The target was a PilX/PilW C-terminal domain-containing protein from Methylocucumis oryzae, possibly a single domain of it. Its binding site consisted mostly of loops, with a few strand residues alongside.

Target sequence: MAGNMRDYNIALQAAEAGIRDAEQDITNQMNPNHRFCKSSGFAPDCGFTTAQTSDDGLCTNNGGYSPDVRTALTNGFCPTPPPNANIAVVCLPAIADPFNGPPSVVYGTFTGARPLPQVSAQPRYLIEAYQSPTQTAGNKIPFYYYRITVKAQGLNPATVVWLHSVFKIPNHSQC

Starting binder, a nanobody: DVQLVESGGGLVQPGGSLRLSCAASESTIANKAIAWYRQGPGEQRELVAVIRADGITAYADSVKGRFTISRDNAKNMVYLLMSNLRPEDTAVYYCNRGLFAPWGQGTQVTVSS

Predicted complex (target, then binder):
């Protein structure tokens, strides 16, 4: 019990570090490698290609409305719509193990952060961008959100923690 | 970062078919994921279908079995074949390679009896 709790806490801290790293990747405009609103990325395939890795992990889920990220992992990048929601959802076919290889991003890849010590694997993340569901016709200015999903592991690779973060894209008018 | 051009929309009766085209004039889209989106009156834009660079496709549940996305890399084109059209498919249809890429004007599809 105590050993499992310690390893869970290690994995949780790694997942939190992964969230912060992904946020720096897409919001820290002082970082010369930042990917804020990258126009070539944020595709439904999360940038999956053998030829270009600079778009890796930049996804869109604009076909699905809900920011309910708790079910996204079961369906790949395809959250189950809320009951009675009139939302069309497009689900990419599952990429085999997407958080153990492309298109997910290894911690530090775009930020230069040094690897985390004492974990069985570095955290991996995907970043989805989507447009506000309250946008309507009539020229209202849209706003956009990021949803970050992180998989992290403790010292034991069987100790896995998933975290999600959703936040409004700052300065989206410059997208 | 190239704006894509949509064409092929029109007025059709329920049960009819249309084939939409998505073209790029200045750069290749052959190794890019391309998606079709649609936006009905007063609605937000929704993802309809995607074709990955490796040719894997995916569809919204509402169009599975009726719509087929395909690509012809030699012609630098992506297509959306829409069959068994319904009034709820009425929308402006757009193709795009990413949420923050420039959007085209779209092509209107109207399904009405």
């Amino acid at each position: 019990m105590a050993g499992n709790m310690r390893d869970y806490n290690i994995a949780l801290q790694a997942a939190e570090a992964g969230i912060r790293d992904a946020e720096q990747d897409i919001t820290n405009q002082m970082n010369p490698n930042h990917r804020f609103c990258k126009s070539s990325g944020f595709a439904p395939d999360c940038g999956f290609t053998t030829a270009q890795t600079s778009d890796d992990g930049l996804c869109t889920n604009n076909g699905g409305y809900s920011p309910d990220v708790r079910t996204a992992l079961t369906n790949g990048f395809c959250p189950t719509p809320p009951p009675n929601a009139n939302i069309a959802v497009v689900c990419l076919p599952a990429i085999a193990d997407p958080f153990n290889g492309p298109p997910s991003v290894v911690y530090g890849t775009f930020t230069g952060a040094r690897p985390l010590p004492q974990v069985s694997a570095q955290p991996r993340y995907l970043i989805e961008a989507y447009q506000s569901p309250t946008q309507t016709a009539g020229n209202k200015i849209p706003f956009y959100y990021y949803r970050i999903t992180v998989k992290a592991q403790g010292l034991n690779p069987a100790t896995v923690v998933w975290l999600h973060s959703v936040f409004k894209i700052p300065n989206h008018s410059q997208c | 970062d190239v704006q894509l051009v949509e064409s092929g929309g029109g007025l059709v009766q329920p049960g009819g078919s249309l084939r939409l085209s998505c073209a790029a004039s200045e750069s290749t889209i052959a190794n890019k994921a391309i998606a079709w989106y649609r936006q009905g009156p007063g609605e937000q834009r929704e993802l309809v279908a995607v074709i990955r660079a490796d040719g894997i496709t995916a569809y919204a549940d509402s169009v599975k079995g009726r719509f087929t996305i395909s690509r012809d890399n030699a012609k630098n084109m992506v297509y959306l074949l829409m069959s068994n059209l319904r009034p709820e498919d009425t929308a402006v249809y757009y193709c795009n390679r990413g949420l923050f890429a420039p959007w085209g004007q779209g092509t209107q599809v109207t399904v009405s009896s």

Numbering is sequential along each chain and follows no antibody scheme. Every structure and binding outcome described here was predicted by computation, not measured.

## Mutant 1: I56P and G98F

As for I56P with G98F, the binder was predicted to bind far worse. In CDR2, Ile56 had rested on target Pro93, while Gly98 in CDR3 had grazed target Gly41 and Phe42. No reliable complex emerged, and either a constrained backbone or a crowded ring could have been responsible.

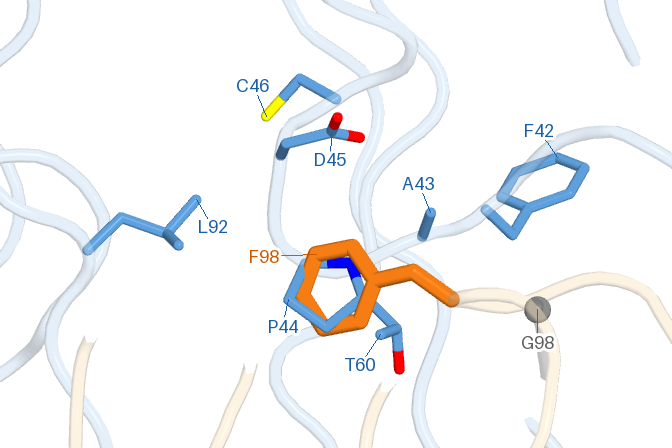
G98F overlaid on the earlier pose, with the old residue gray, the new orange, and target residues including Phe42 and Pro44 blue. Throughout, dashed lines are the polar contacts of just the one model drawn; the description keeps to bonds found in a majority of the models.

## Mutant 2: A35M and F100Y

Once the binder acquired A35M and F100Y, the modelled complex was far less stable. Ala35 in CDR1 had only brushed target Pro44, but Phe100 in CDR3 had nestled among target Cys37, Phe42, Ala129, Tyr144, Ile169 and Cys175. That largely nonpolar pocket may have disfavored a hydroxyl, although the methionine could equally have interfered.

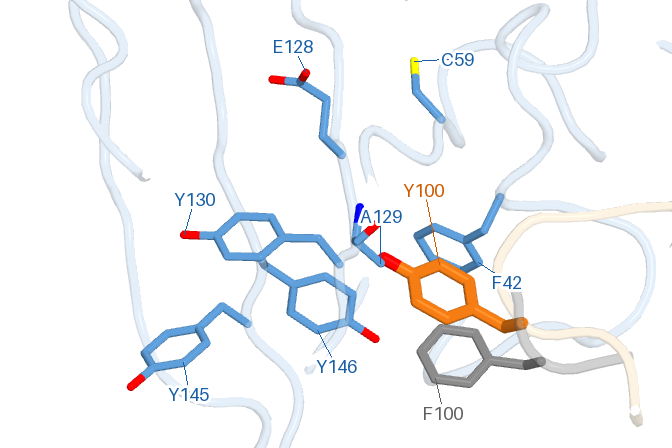
F100Y overlaid on the earlier pose, near target Phe42, Ala129 and Tyr146.

## Mutant 3: F100K

With F100K in place, the binder fell far behind the current lead in the predictions and found no definite orientation. Trading an aromatic ring for a charged chain probably sacrificed hydrophobic packing against target Phe42 and Tyr144.

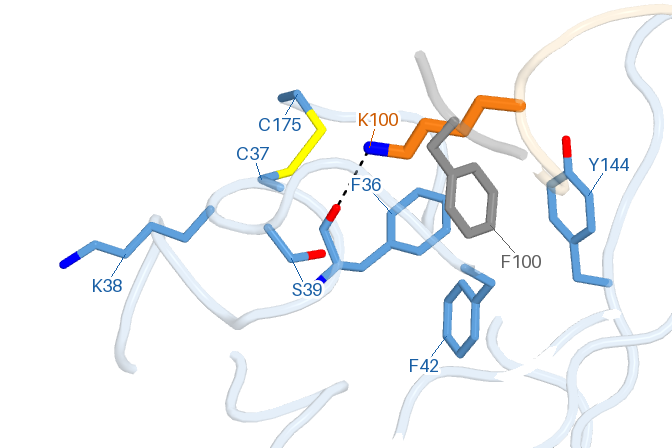
F100K beside target Cys37, Phe42 and Tyr144.

## Mutant 4: Y59R and G98I

For Y59R with G98I, predicted binding was much weaker. Tyr59 in CDR2 had lightly touched target Val89, Val90 and Cys91. Without a dependable model, the new charge there could not be separated from the branched side chain replacing binder Gly98.

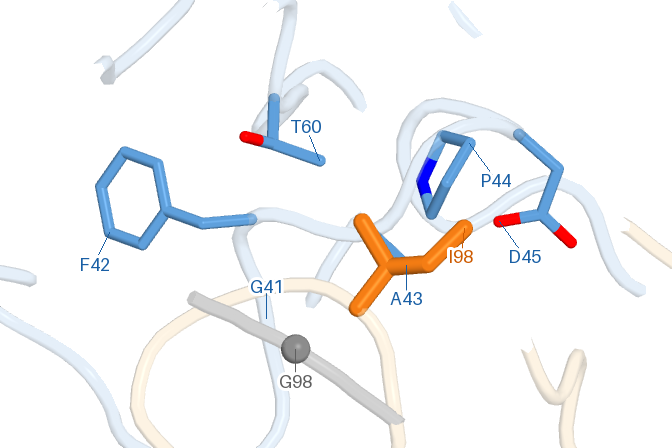
G98I overlaid on the earlier pose, near target Gly41, Phe42 and Ala43.

## Mutant 5: G98M

When the binder acquired G98M alone, the computed complex became far less stable. Although the glycine had made little contact, its small size or backbone freedom may have let neighboring Leu99 form its backbone hydrogen bond with target Phe42.

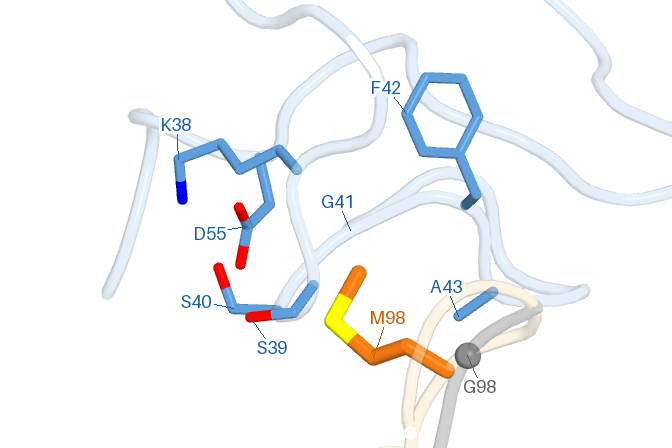
G98M overlaid on the earlier pose, near target Ser39, Gly41 and Phe42.

## Mutant 6: A33G and I34L

Carrying A33G and I34L in CDR1, the binder was predicted to outperform the current lead, and both changes were kept. Ala33 had skimmed target Ala43 and Asp45, whereas Gly33 skimmed only Asp45. Neither residue at position 34 made a lasting contact, so the interface did not explain the gain.

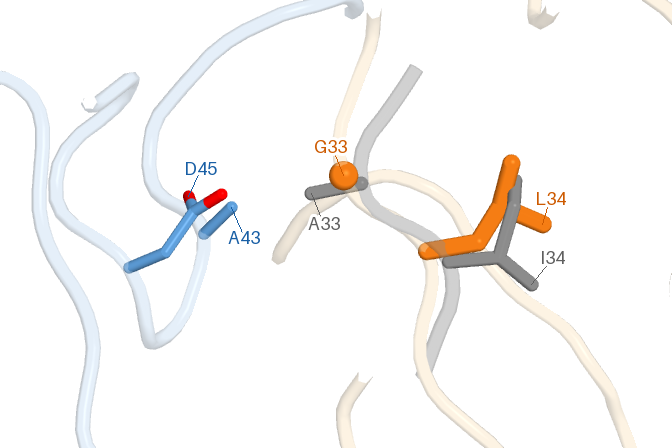
A33G and I34L with target Ala43 and Asp45.

## Mutant 7: G33E and V50Y

As for G33E with V50Y, the binder ended up with far poorer predicted binding. Val50 in CDR2 had fitted against target Pro44 and Leu92. Tyrosine may have been too large there, or the glutamate may have repelled target Asp45; the model was too uncertain to decide.

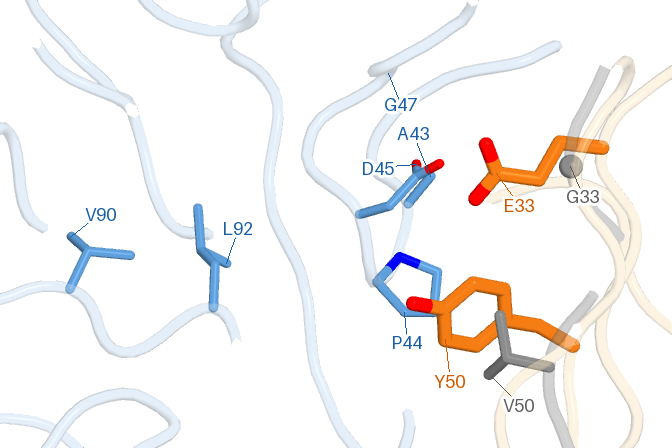
V50Y and G33E near target Pro44, Asp45 and Leu92.

## Mutant 8: R52K

Given R52K, the complex was expected to be much less stable. Arg52 in CDR2 had lain against target Asp45 and Phe48; lysine kept Asp45 but exchanged Phe48 for Pro93. Binder Glu46 and Leu47 also lost contact with target Ala88 and Pro44, respectively. Since charge was conserved, arginine's flat guanidinium group probably mattered.

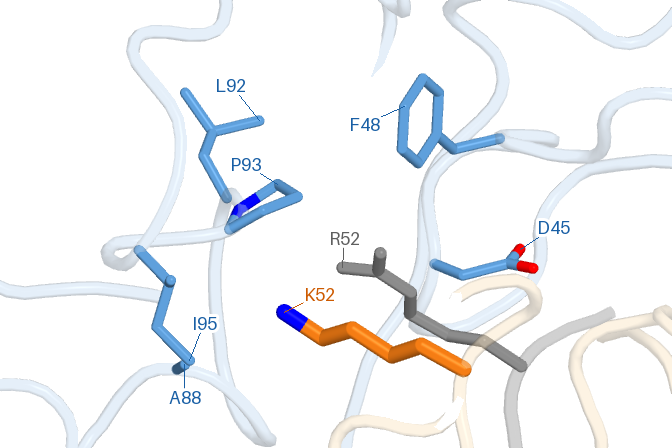
R52K beside target Asp45, Phe48 and Pro93.

## Mutant 9: R52K and F100I

With R52K and F100I in place, the modelled binder greatly underperformed the current lead. The lysine had already been costly alone, so the effect of withdrawing the ring from target Phe42 and Tyr144 could not be isolated.

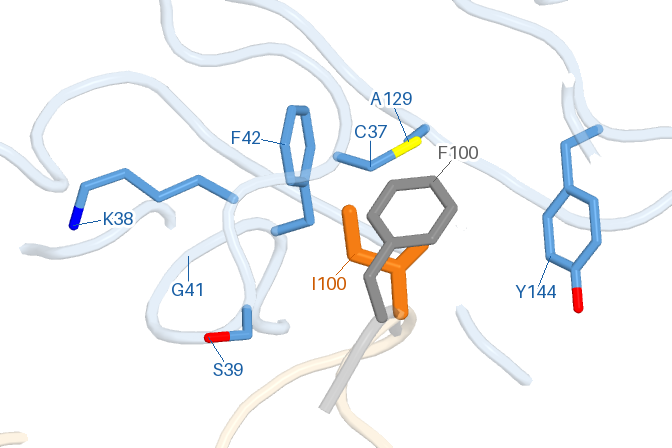
F100I overlaid on the earlier pose, near target Phe42, Ala129 and Tyr144.

## Mutant 10: L99V and A101L

The CDR3 pair L99V and A101L left predicted binding far worse. Leu99 had reached target Ala129, Tyr130 and Tyr144, while Ala101 had just met target Ser39. The mutant could not be placed reliably; valine was perhaps too short, or leucine too bulky.

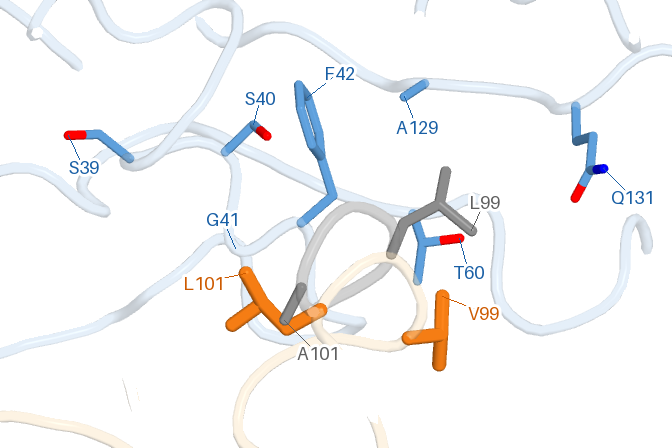
L99V and A101L near target Ser39, Phe42 and Ala129.

## Mutant 11: D54Y

After the binder acquired D54Y, the computed complex was far less stable and poorly defined. Asp54 in CDR2 had made only glancing contact with target Phe48, which did not account for so large a loss.

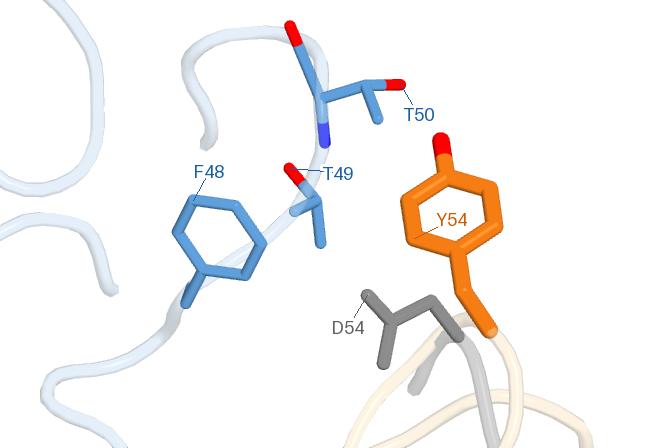
D54Y overlaid on the earlier pose, near target Phe48, Thr49 and Thr50.

## Mutant 12: Y59L and G98M

Bearing Y59L and G98M, the binder was predicted to trail the current lead badly. Methionine again replaced the glycine beside target Gly41, Phe42 and Ala43, which could alone explain the result. The leucine's effect near target Val90 remained unknown.

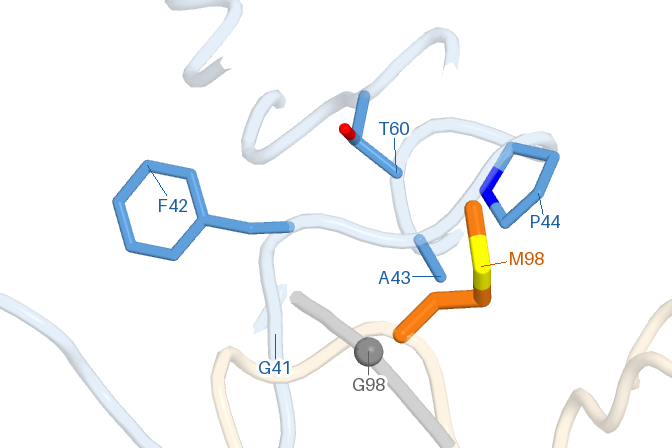
G98M overlaid on the earlier pose, near target Gly41, Phe42 and Pro44.

## Mutant 13: K32R

As for K32R, the binder was expected to bind about as well as before, and the change was not kept. In CDR1, arginine turned a marginal contact with target Asp55 into a salt bridge, and binder Asp54 settled against target Phe48. The cost of stripping water from the charges may have offset these gains.

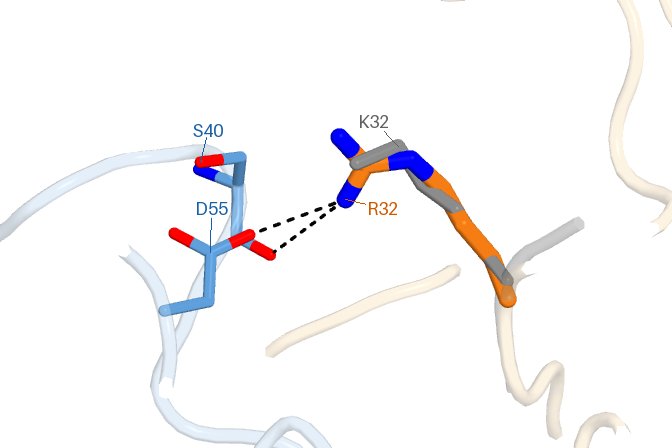
K32R with target Ser40 and Asp55.

## Mutant 14: F100V

Once the binder carried F100V, the modelled complex was much less stable. Valine preserved nonpolar character but probably could not span the pocket around target Phe42 and Tyr144, suggesting that size and shape counted too.

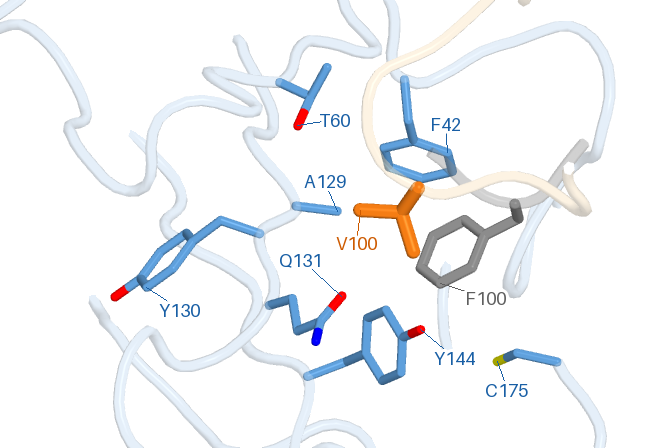
F100V overlaid on the earlier pose, near target Phe42, Ala129 and Tyr144.

## Mutant 15: A58W

With A58W in place, the binder surpassed the current lead in the predictions and replaced it. This CDR2 position shifted its contact from target Leu92 to Pro93, whose ring is a good partner for an indole. Binder Arg52 gained a hydrogen bond to the backbone of target Ala94, and binder Phe100 reached target His172. These gains apparently outweighed lost packing against target Asp45, Ala88 and Val90.

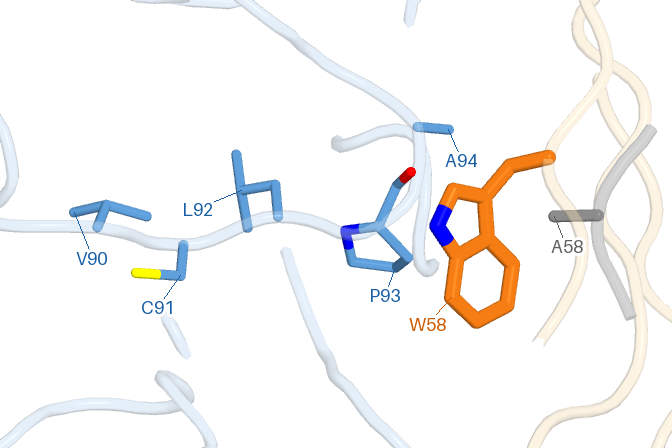
A58W beside target Leu92, Pro93 and Ala94.

## Mutant 16: N31H and A101G

For N31H with A101G, predicted binding improved, and both were carried forward. In CDR1, Asn31 had scarcely reached target Thr49, whereas His31 hydrogen-bonded to target Thr50, including backbone to backbone, and leaned on Ala51. Gly101 retained alanine's backbone hydrogen bond with target Ser39. Binder Ala53 and Phe100 gained packing on target Phe48 and Tyr146, respectively. The new bonds offered a plausible explanation, but neither change was tested alone.

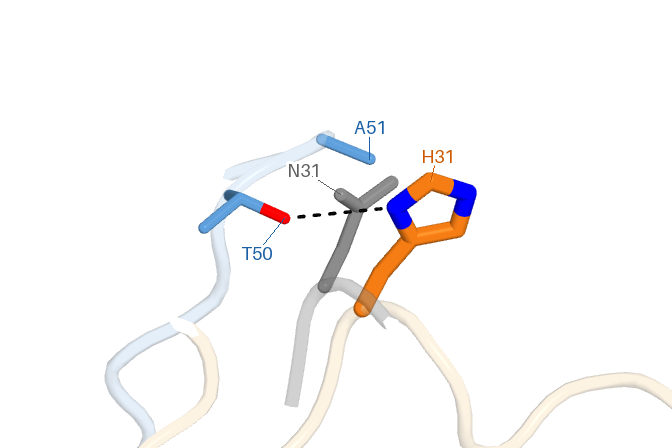
N31H with target Thr50 and Ala51.

## Mutant 17: W58A

When the binder acquired W58A, the computed complex was less stable, so tryptophan stayed. The indole had covered target Pro93 and Ala94, while alanine reached only Pro93. Binder Gly101 also lost its hydrogen bond with target Ser39, suggesting that the large ring steadied the wider interface.

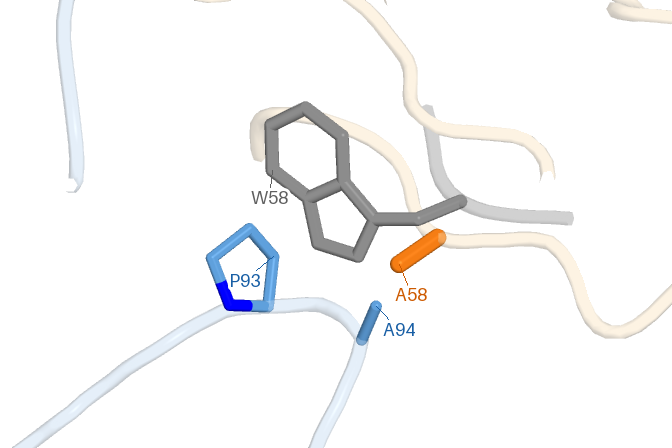
W58A beside target Pro93 and Ala94.

## Mutant 18: G98Y

With G98Y in place, the binder was predicted to fall far short of the current lead, with no convincing binding mode. Glycine had lain close along the target loop from Ser39 to Ala43, where tyrosine, like methionine, probably lacked room or distorted the backbone.

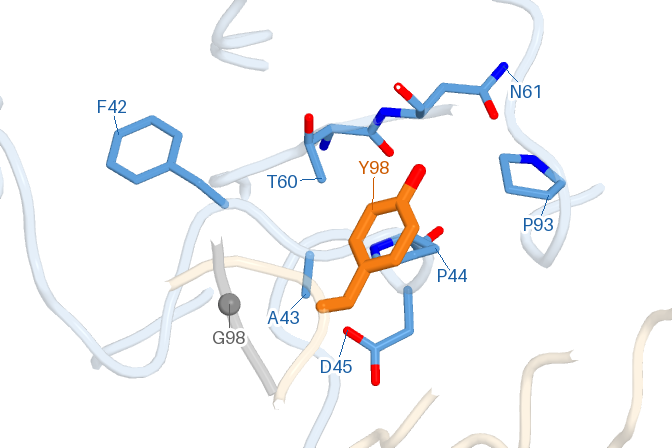
G98Y overlaid on the earlier pose, near target Phe42, Ala43 and Pro44.

## The resulting design

The best design combined N31H, A33G, I34L, A58W and A101G, and was predicted to bind far better than the starting nanobody.

Final sequence: DVQLVESGGGLVQPGGSLRLSCAASESTIAHKGLAWYRQGPGEQRELVAVIRADGITWYADSVKGRFTISRDNAKNMVYLLMSNLRPEDTAVYYCNRGLFGPWGQGTQVTVSS

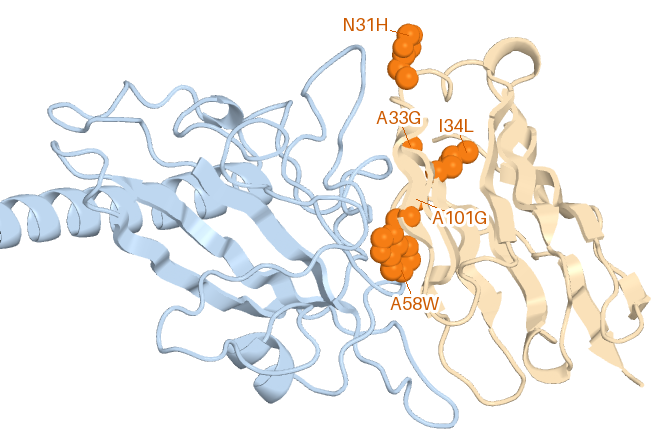
The final complex, with the target pale blue, the binder pale orange and the changed side chains as orange spheres.

The predictions favored a CDR3 that lay close to the target: glycine at 98, leucine at 99 bonded to the backbone of target Phe42, and phenylalanine at 100 among target Phe42, Tyr144 and Tyr146. On either side, binder Arg97 formed salt bridges with target Asp45 and Asp55, though it was never varied, and a small residue at 101 bonded to target Ser39.

In CDR2 they favored arginine at 52 against target Asp45, Phe48 and Ala94, and tryptophan at 58 over target Pro93 and Ala94. In CDR1, His31 beside target Thr50 was favored along with Gly33 and Leu34, each only as part of a pair. The changes to avoid, by these predictions, were bulk at binder position 98, a small or charged side chain at 100, lysine at 52 and tyrosine at 54.